# Interface mutations in a nanobody against a ketosteroid isomerase-related protein

The starting design is a nanobody (VHH) that sits across a helix and neighbouring strands of its target, a ketosteroid isomerase-related protein from Mucilaginibacter. All structures and binding outcomes described here are computed predictions, not measurements.

Target sequence: MTTKEIVQQVIDAFDNNDVEKILSFFADDVKWTMKGSSVTFMNGKNEVEQFLGGMEDVKMVSSTKEHIIVEGNTVAVDGLVQCKDKNGKDMAMYYADIYELENDKVKKVTSYIVDKKE

Starting nanobody: QVQLVESGGGLVQPGGSLRLSCAASGFDFGVSNINWVRQPPGKGLEWVSGIRSRRDKATYADSVEGRFTIIRDNDKKMVYLQMTSLKTEDTAVYYCARYEFSPGRGPFLHEGQGTQVTVSS

In silico complex, binder last:
Amino acid sequence: MTTKEIVQQVIDAFDNNDVEKILSFFADDVKWTMKGSSVTFMNGKNEVEQFLGGMEDVKMVSSTKEHIIVEGNTVAVDGLVQCKDKNGKDMAMYYADIYELENDKVKKVTSYIVDKKE
Amino acid sequence: QVQLVESGGGLVQPGGSLRLSCAASGFDFGVSNINWVRQPPGKGLEWVSGIRSRRDKATYADSVEGRFTIIRDNDKKMVYLQMTSLKTEDTAVYYCARYEFSPGRGPFLHEGQGTQVTVSS
Repeated sequence: MTTKEIVQQVIDAFDNNDVEKILSFFADDVKWTMKGSSVTFMNGKNEVEQFLGGMEDVKMVSSTKEHIIVEGNTVAVDGLVQCKDKNGKDMAMYYADIYELENDKVKKVTSYIVDKKE
Repeated sequence: QVQLVESGGGLVQPGGSLRLSCAASGFDFGVSNINWVRQPPGKGLEWVSGIRSRRDKATYADSVEGRFTIIRDNDKKMVYLQMTSLKTEDTAVYYCARYEFSPGRGPFLHEGQGTQVTVSS
């Protein structure tokens, strides 16, 4: 399976809210950095599981993939994600994710998130 | 309004045991995952353990697995960290925490005031 194919399956698993499938592509020692106006670090697959499975303040509904760029073992994806907040109100964010793979597993993710203002 | 209040820290010798408590309020505890994180002297935060609301699934950092046990009590809205076989490397301020998300900011870790654990001979 190519680097692009692996990341495409990860993206599809995110779109389906399939936490177990997402985690199956992550290395045990994965590092995930999420950057908005503040920065959050997650280290290890177990912490990522707690993050993915436990967020009640937002629910991802769908996303678009504007670009998918592959260079060696690195994939960059950007687009728009549609969400609902804790009150069920629609909201959207622009995103860019950089995936770095090692041994056919996601070893590092860097995410940038920007609110789409209405 | 979200409040997480840690207690139970103290001074203990290597090999000893300690139980930390976290009282939670201001959010729907029954559907929230709760975590313990710690900050060793002069270092950044490191994740220690988490417990999911669903099926009470517990997860641990490699450095504490087999020594620490996380327990949740939904009726009392409490989370505990039972620590055994403590090492000097476990010396840190321990925080009870949950992941939150806000528009613009993105995800962040909401943590309490912390409770000091010191392991020394």

Residues are numbered sequentially along each chain, without an antibody scheme. Binder N33, W47, R52, K57, T59 and Y60 meet the target's helical stretch from N46 to G54. In the third complementarity-determining region (CDR3), Y99, F101, P103 and P107 rest on a methionine-rich, hydrophobic target surface. Each trial mutates the best design so far and is compared with it.

## Trial 1: N33H/Y99L

N33H/Y99L is predicted to be damaging. In CDR1, N33 hydrogen-bonds to the backbone of target Q50, while Y99 lies against target M42 and F51 and hydrogen-bonds to E47. Histidine is bulkier than asparagine, and leucine lacks tyrosine's ring and hydroxyl. The variant has no reliable pose, so either could be responsible.

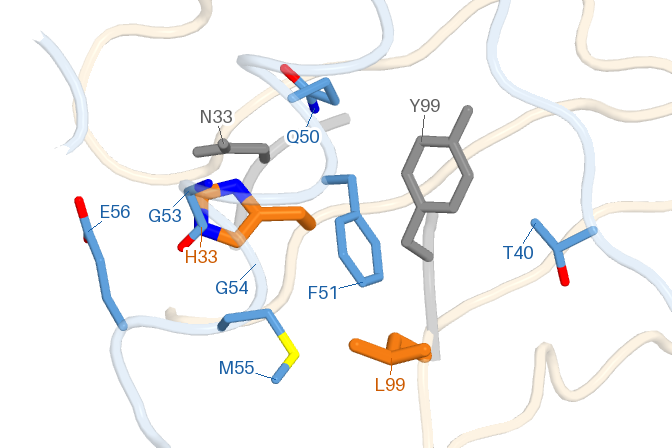
N33H/Y99L near target Q50, F51 and G54, with old side chains gray, new ones orange and target residues blue. Dashes in these pictures mark polar contacts in a single prediction; some don't hold up in repeat predictions, and the text doesn't count them.

## Trial 2: P103K/P107Y

The P103K/P107Y variant is predicted to bind more weakly. P103 originally touches target M91, and P107 touches M34 and F51. Replacing both prolines may loosen CDR3, although the new side chains cannot be placed with confidence.

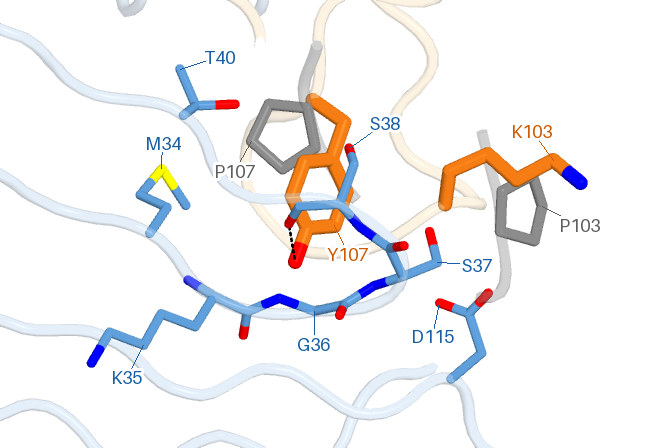
P103K/P107Y beside target M34, S37, T40 and D115.

## Trial 3: F101H/F108R

Weaker binding is predicted for F101H/F108R. F101 sits among target M55, V58 and M93, whereas F108 only grazes S38 and T40. Polar histidine may suit that hydrophobic cluster poorly, but the variant's pose is uncertain and the arginine may also contribute.

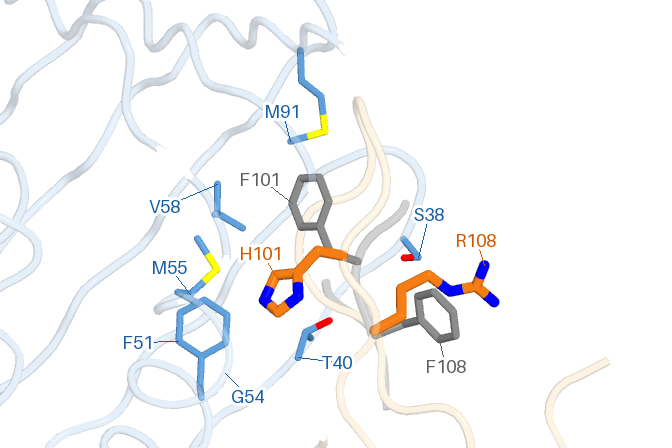
F101H/F108R with target S38, T40, M55 and V58.

## Trial 4: Y99R/E100N

Y99R/E100N is predicted to be damaging. It replaces the ring lying on target M42 and F51 with a charged chain, and neutralizes E100, which has little contact with target D57. Lost aromatic packing is a plausible cause, though no dependable pose emerges.

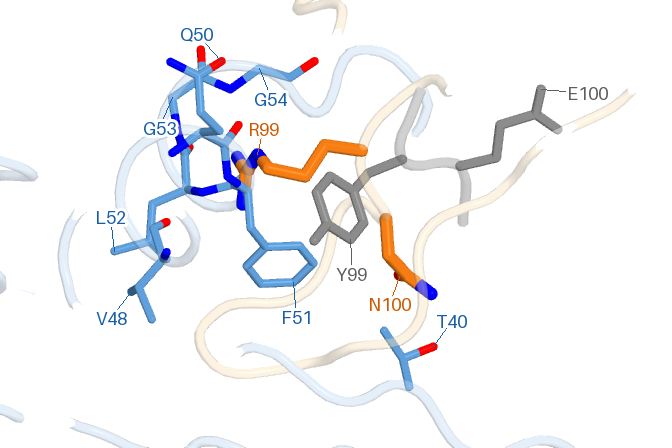
Y99R/E100N laid onto the earlier pose, near target T40, Q50 and F51.

## Trial 5: Y99G/R105K

With Y99G/R105K, the nanobody is predicted to bind more weakly. Glycine has no side chain to offer target M42, F51 or E47, while R105K preserves a peripheral charge near target G36 to S38. The first change is chemically more drastic, but the new contacts are unresolved.

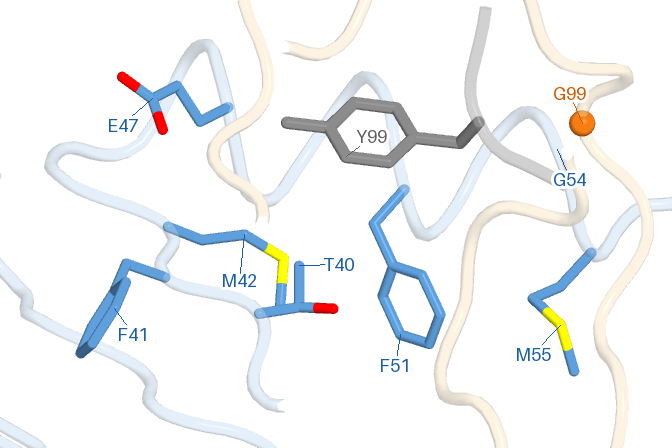
Y99G facing target M42, E47 and F51.

## Trial 6: R52K/Y99V

The pair R52K/Y99V is predicted to be damaging. In CDR2, R52 forms a salt bridge with target E49. Lysine retains the charge with less reach, and valine is probably too short to reproduce tyrosine's packing. The modelled complex is too uncertain to confirm either explanation.

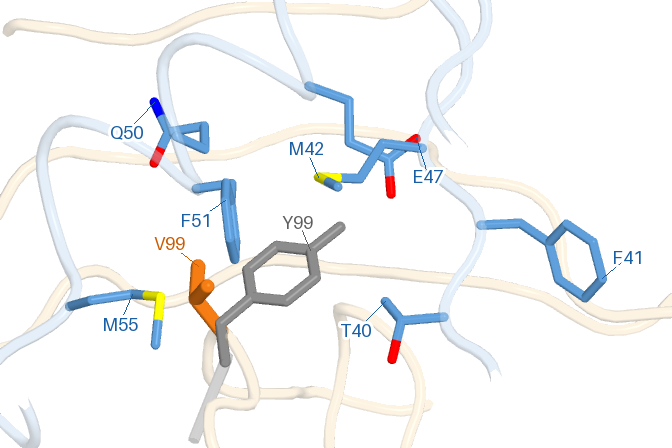
Y99V laid onto the earlier pose, beside target M42, E47 and F51.

## Trial 7: N35V/Y99K

The N35V/Y99K variant is predicted to bind more weakly. Valine removes an amide that lightly touches target Q50, and lysine puts a charge where tyrosine meets target M42 and F51. Both could mismatch their surroundings, though their placement is unreliable.

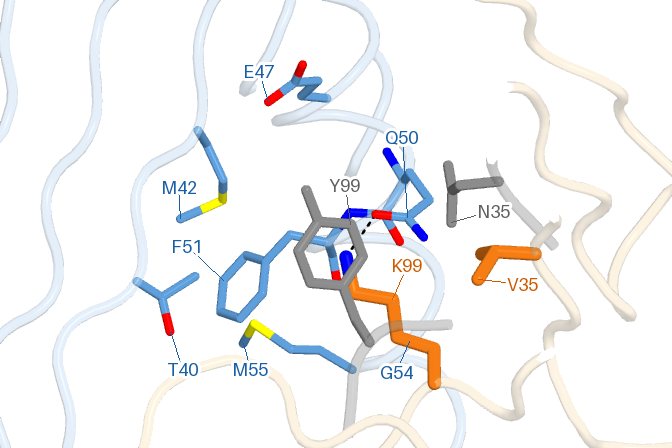
N35V/Y99K near target M42, E47, Q50 and F51.

## Trial 8: N35T/R105W

N35T/R105W is predicted to be damaging, so the starting design remains the best so far. N35 and R105 make only marginal contact, with target Q50 and G36 to S38 respectively, and the variant lacks a trustworthy pose. The contacts do not explain this result.

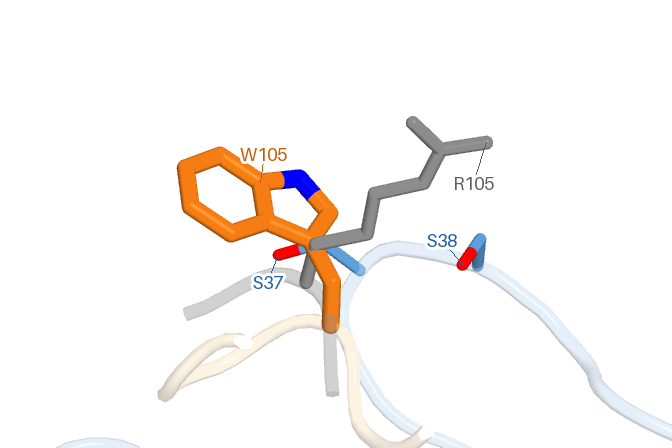
R105W beside target S37 and S38.

## Trial 9: I51L/F101L

The I51L/F101L variant is predicted to bind far more tightly, and both mutations are carried forward. Where I51 only brushes target Q50, L51 hydrogen-bonds to it through its backbone. L101 retains phenylalanine's contact with target M55 and exchanges D57, V58 and M93 for M91.

Elsewhere, binder N35 gains a hydrogen bond to target Q50, and R52 and R54 gain salt bridges to target E56 and D57, although Y99 loses target M42 and E47. The pair may let the nanobody settle more favorably against the acidic helix, but this trial cannot apportion the gain.

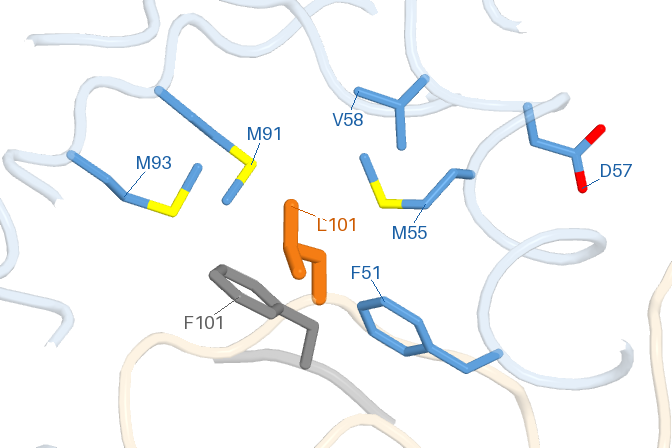
F101L among target M55, V58, M91 and M93.

## Trial 10: R52Q/Y99R

R52Q/Y99R is predicted to be damaging. R52 now bridges target E20, E49 and E56, whereas neutral glutamine only hydrogen-bonds to the E49 backbone and touches G53. R99 gains a salt bridge to target E47 but gives up tyrosine's packing on F51 and G54. The new ion pair apparently does not offset these losses.

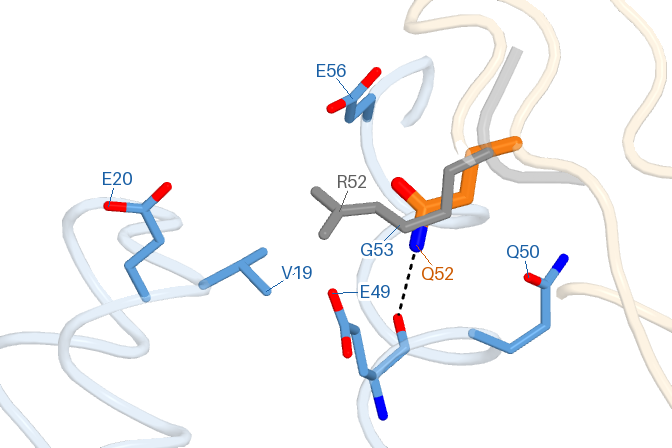
R52Q facing target E20, E49 and E56.

## Trial 11: L51F/P107S

Weaker binding is predicted for L51F/P107S. F51 of the binder keeps the backbone hydrogen bond to target Q50, while S107 loses proline's contact with target F51 and merely skims T40. Reduced packing or a looser CDR3 could explain this, as could the added bulk in CDR2.

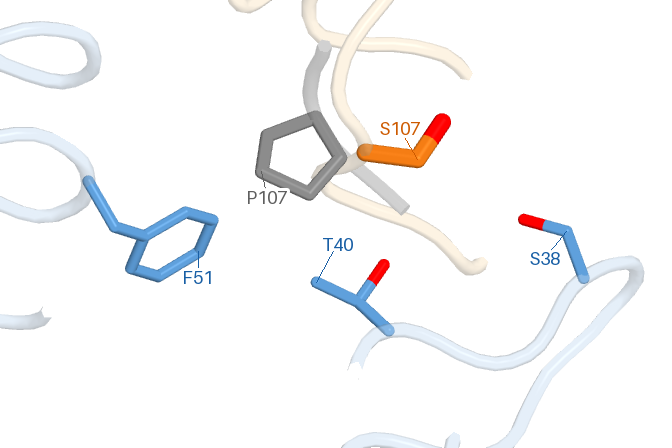
P107S near target S38, T40 and F51.

## Trial 12: S102E/P103E

S102E/P103E is predicted to be advantageous, and both mutations are kept. S102 has no stable partner, but E102 lies against target K86. E103 trades proline's contacts with target M93 and D115 for packing on D85, K89 and M91, a backbone hydrogen bond to D85 and a salt bridge to K89. Acidic side chains seem to suit this lysine-bearing edge, despite possible repulsion between E103 and target D115.

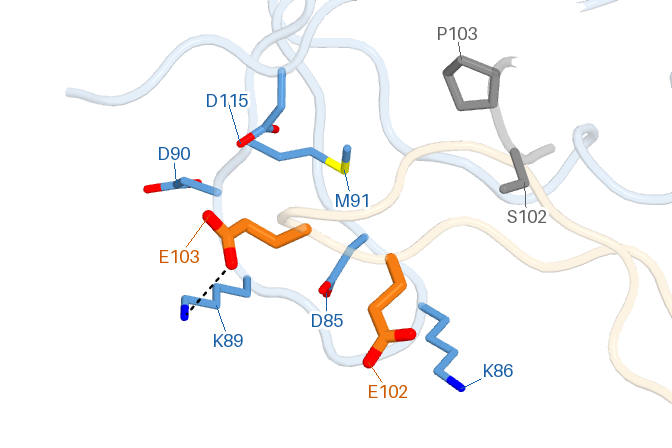
S102E/P103E near target D85, K86, K89 and M91, with the old binder laid onto the new pose.

## Trial 13: K57R/F108Y

With K57R/F108Y, the nanobody is predicted to bind more tightly and becomes the best design so far. In CDR2, R57 preserves the salt bridge to target E49 and adds a backbone hydrogen bond to Q50. In CDR3, Y108 turns a glancing contact with target K86 into a hydrogen bond, presumably through its hydroxyl. Either conservative change may help by adding a polar contact with little disruption.

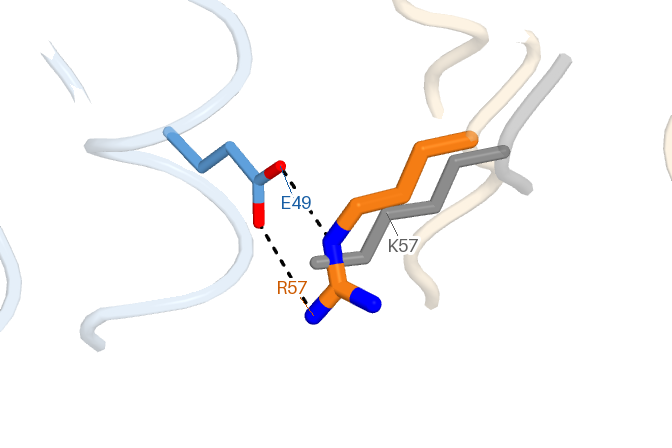
K57R beside target E49.

## Trial 14: Y99M/E102P

Y99M/E102P is predicted to be severely damaging. Methionine still touches target Q50 and F51, while P102 leaves target K86 for M34 and I113. Binder G50 and R52 lose their backbone hydrogen bonds to target Q50. Proline may redirect CDR3, and methionine may be a poor substitute for a flat ring, but the effects are not separated.

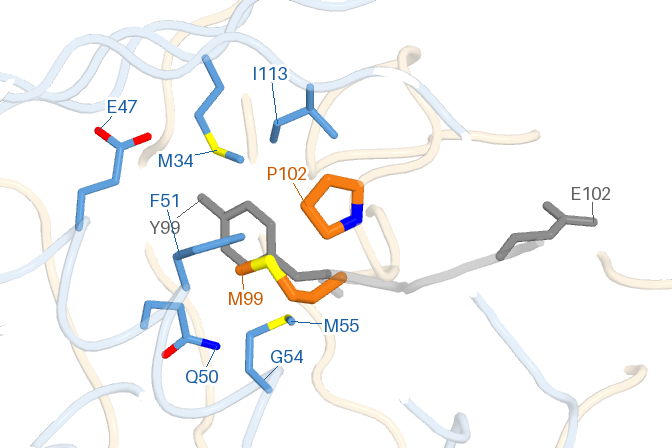
Y99M/E102P with target M34, Q50, F51 and I113.

## Trial 15: N33S/L101G

The N33S/L101G variant is predicted to bind far more weakly. The shorter serine loses the hydrogen bond to the backbone of target G53. Glycine loses leucine's packing on target V58, M91 and M93 and its backbone pairing with K86. The pose shifts, consistent with weakened anchoring in both CDR1 and CDR3.

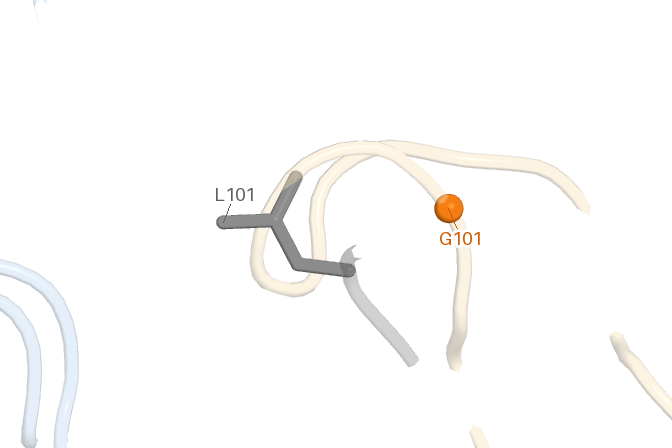
L101G, with the old binder laid onto the new pose and no target residue close enough to draw.

## Trial 16: L51I/R54K

L51I/R54K is predicted to be tolerated, with essentially unchanged binding, and is not carried forward. The restored I51 keeps the backbone hydrogen bond to target Q50. K54 loses the salt bridge to target D57, while Y99 regains its hydrogen bond to target E47. Neither L51 nor R54 therefore appears essential, although opposing effects could cancel.

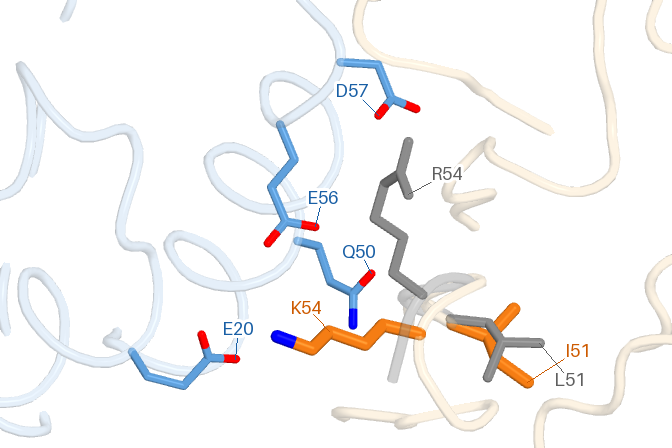
L51I/R54K near target Q50, E56 and D57.

## Trial 17: R54Y/T59H

Far weaker binding is predicted for R54Y/T59H. R54 contacts target E56 and D57, and T59, just beyond CDR2, hydrogen-bonds to target Q50 and the N46 backbone. Neither replacement holds a lasting contact, and binder W47 loses its packing on target N46 and Q50. The rings may fit poorly along the helix, or the lost charge at position 54, which lysine preserves, may matter.

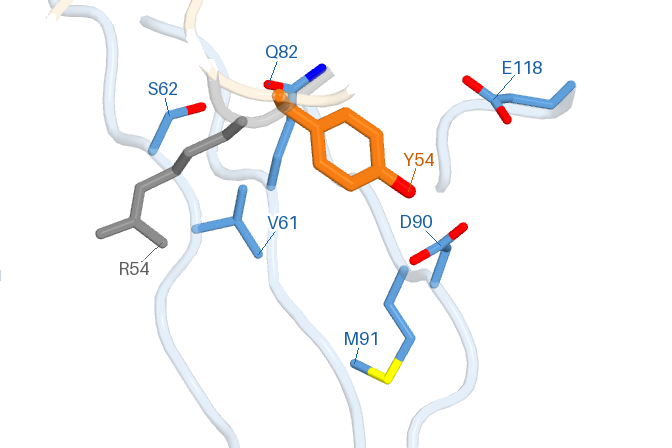
R54Y with target V61, Q82, D90 and M91, the old binder laid onto the new pose.

## The design carrying I51L/K57R/F101L/S102E/P103E/F108Y

The best design overall comes from trial 13 and includes the mutations from trials 9 and 12. It is predicted to bind far more tightly than the starting design, with a confidently modelled interface.

Final nanobody: QVQLVESGGGLVQPGGSLRLSCAASGFDFGVSNINWVRQPPGKGLEWVSGLRSRRDRATYADSVEGRFTIIRDNDKKMVYLQMTSLKTEDTAVYYCARYELEEGRGPYLHEGQGTQVTVSS

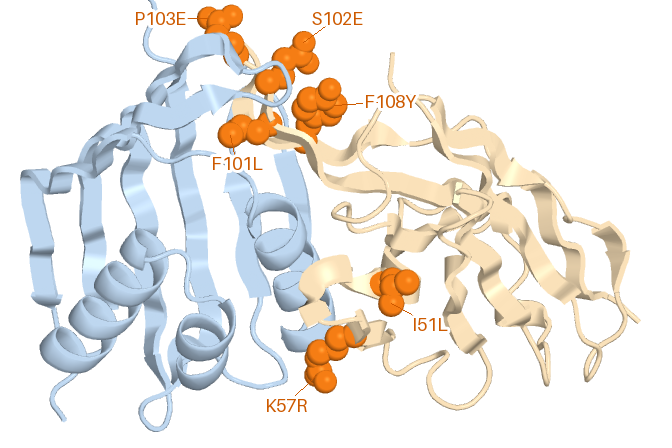
The final complex, with the target pale blue, the binder pale orange and side chains that differ from the start as orange spheres.

## What this target wants from a binder

Along the target's helical face, the predictions favor positive charge and compact polar side chains. Binder R52, R55 and R57 together engage target E20, E49 and E56, while N33, T59 and the CDR2 backbone form hydrogen bonds around target N46, Q50 and G53.

In CDR3, they favor tyrosine at 99 against target F51, leucine at 101 among V58, M91 and M93, and proline at 107 against M34 and I113. Glutamates at 100, 102 and 103 and tyrosine at 108 complement target K86 and K89.

The predictions disfavor replacing Y99 or P107, putting glycine or histidine at 101 or proline at 102, neutralizing R52, and introducing rings at 54 and 59 together. Because every mutation is tested in a pair, these position-specific preferences remain inferences.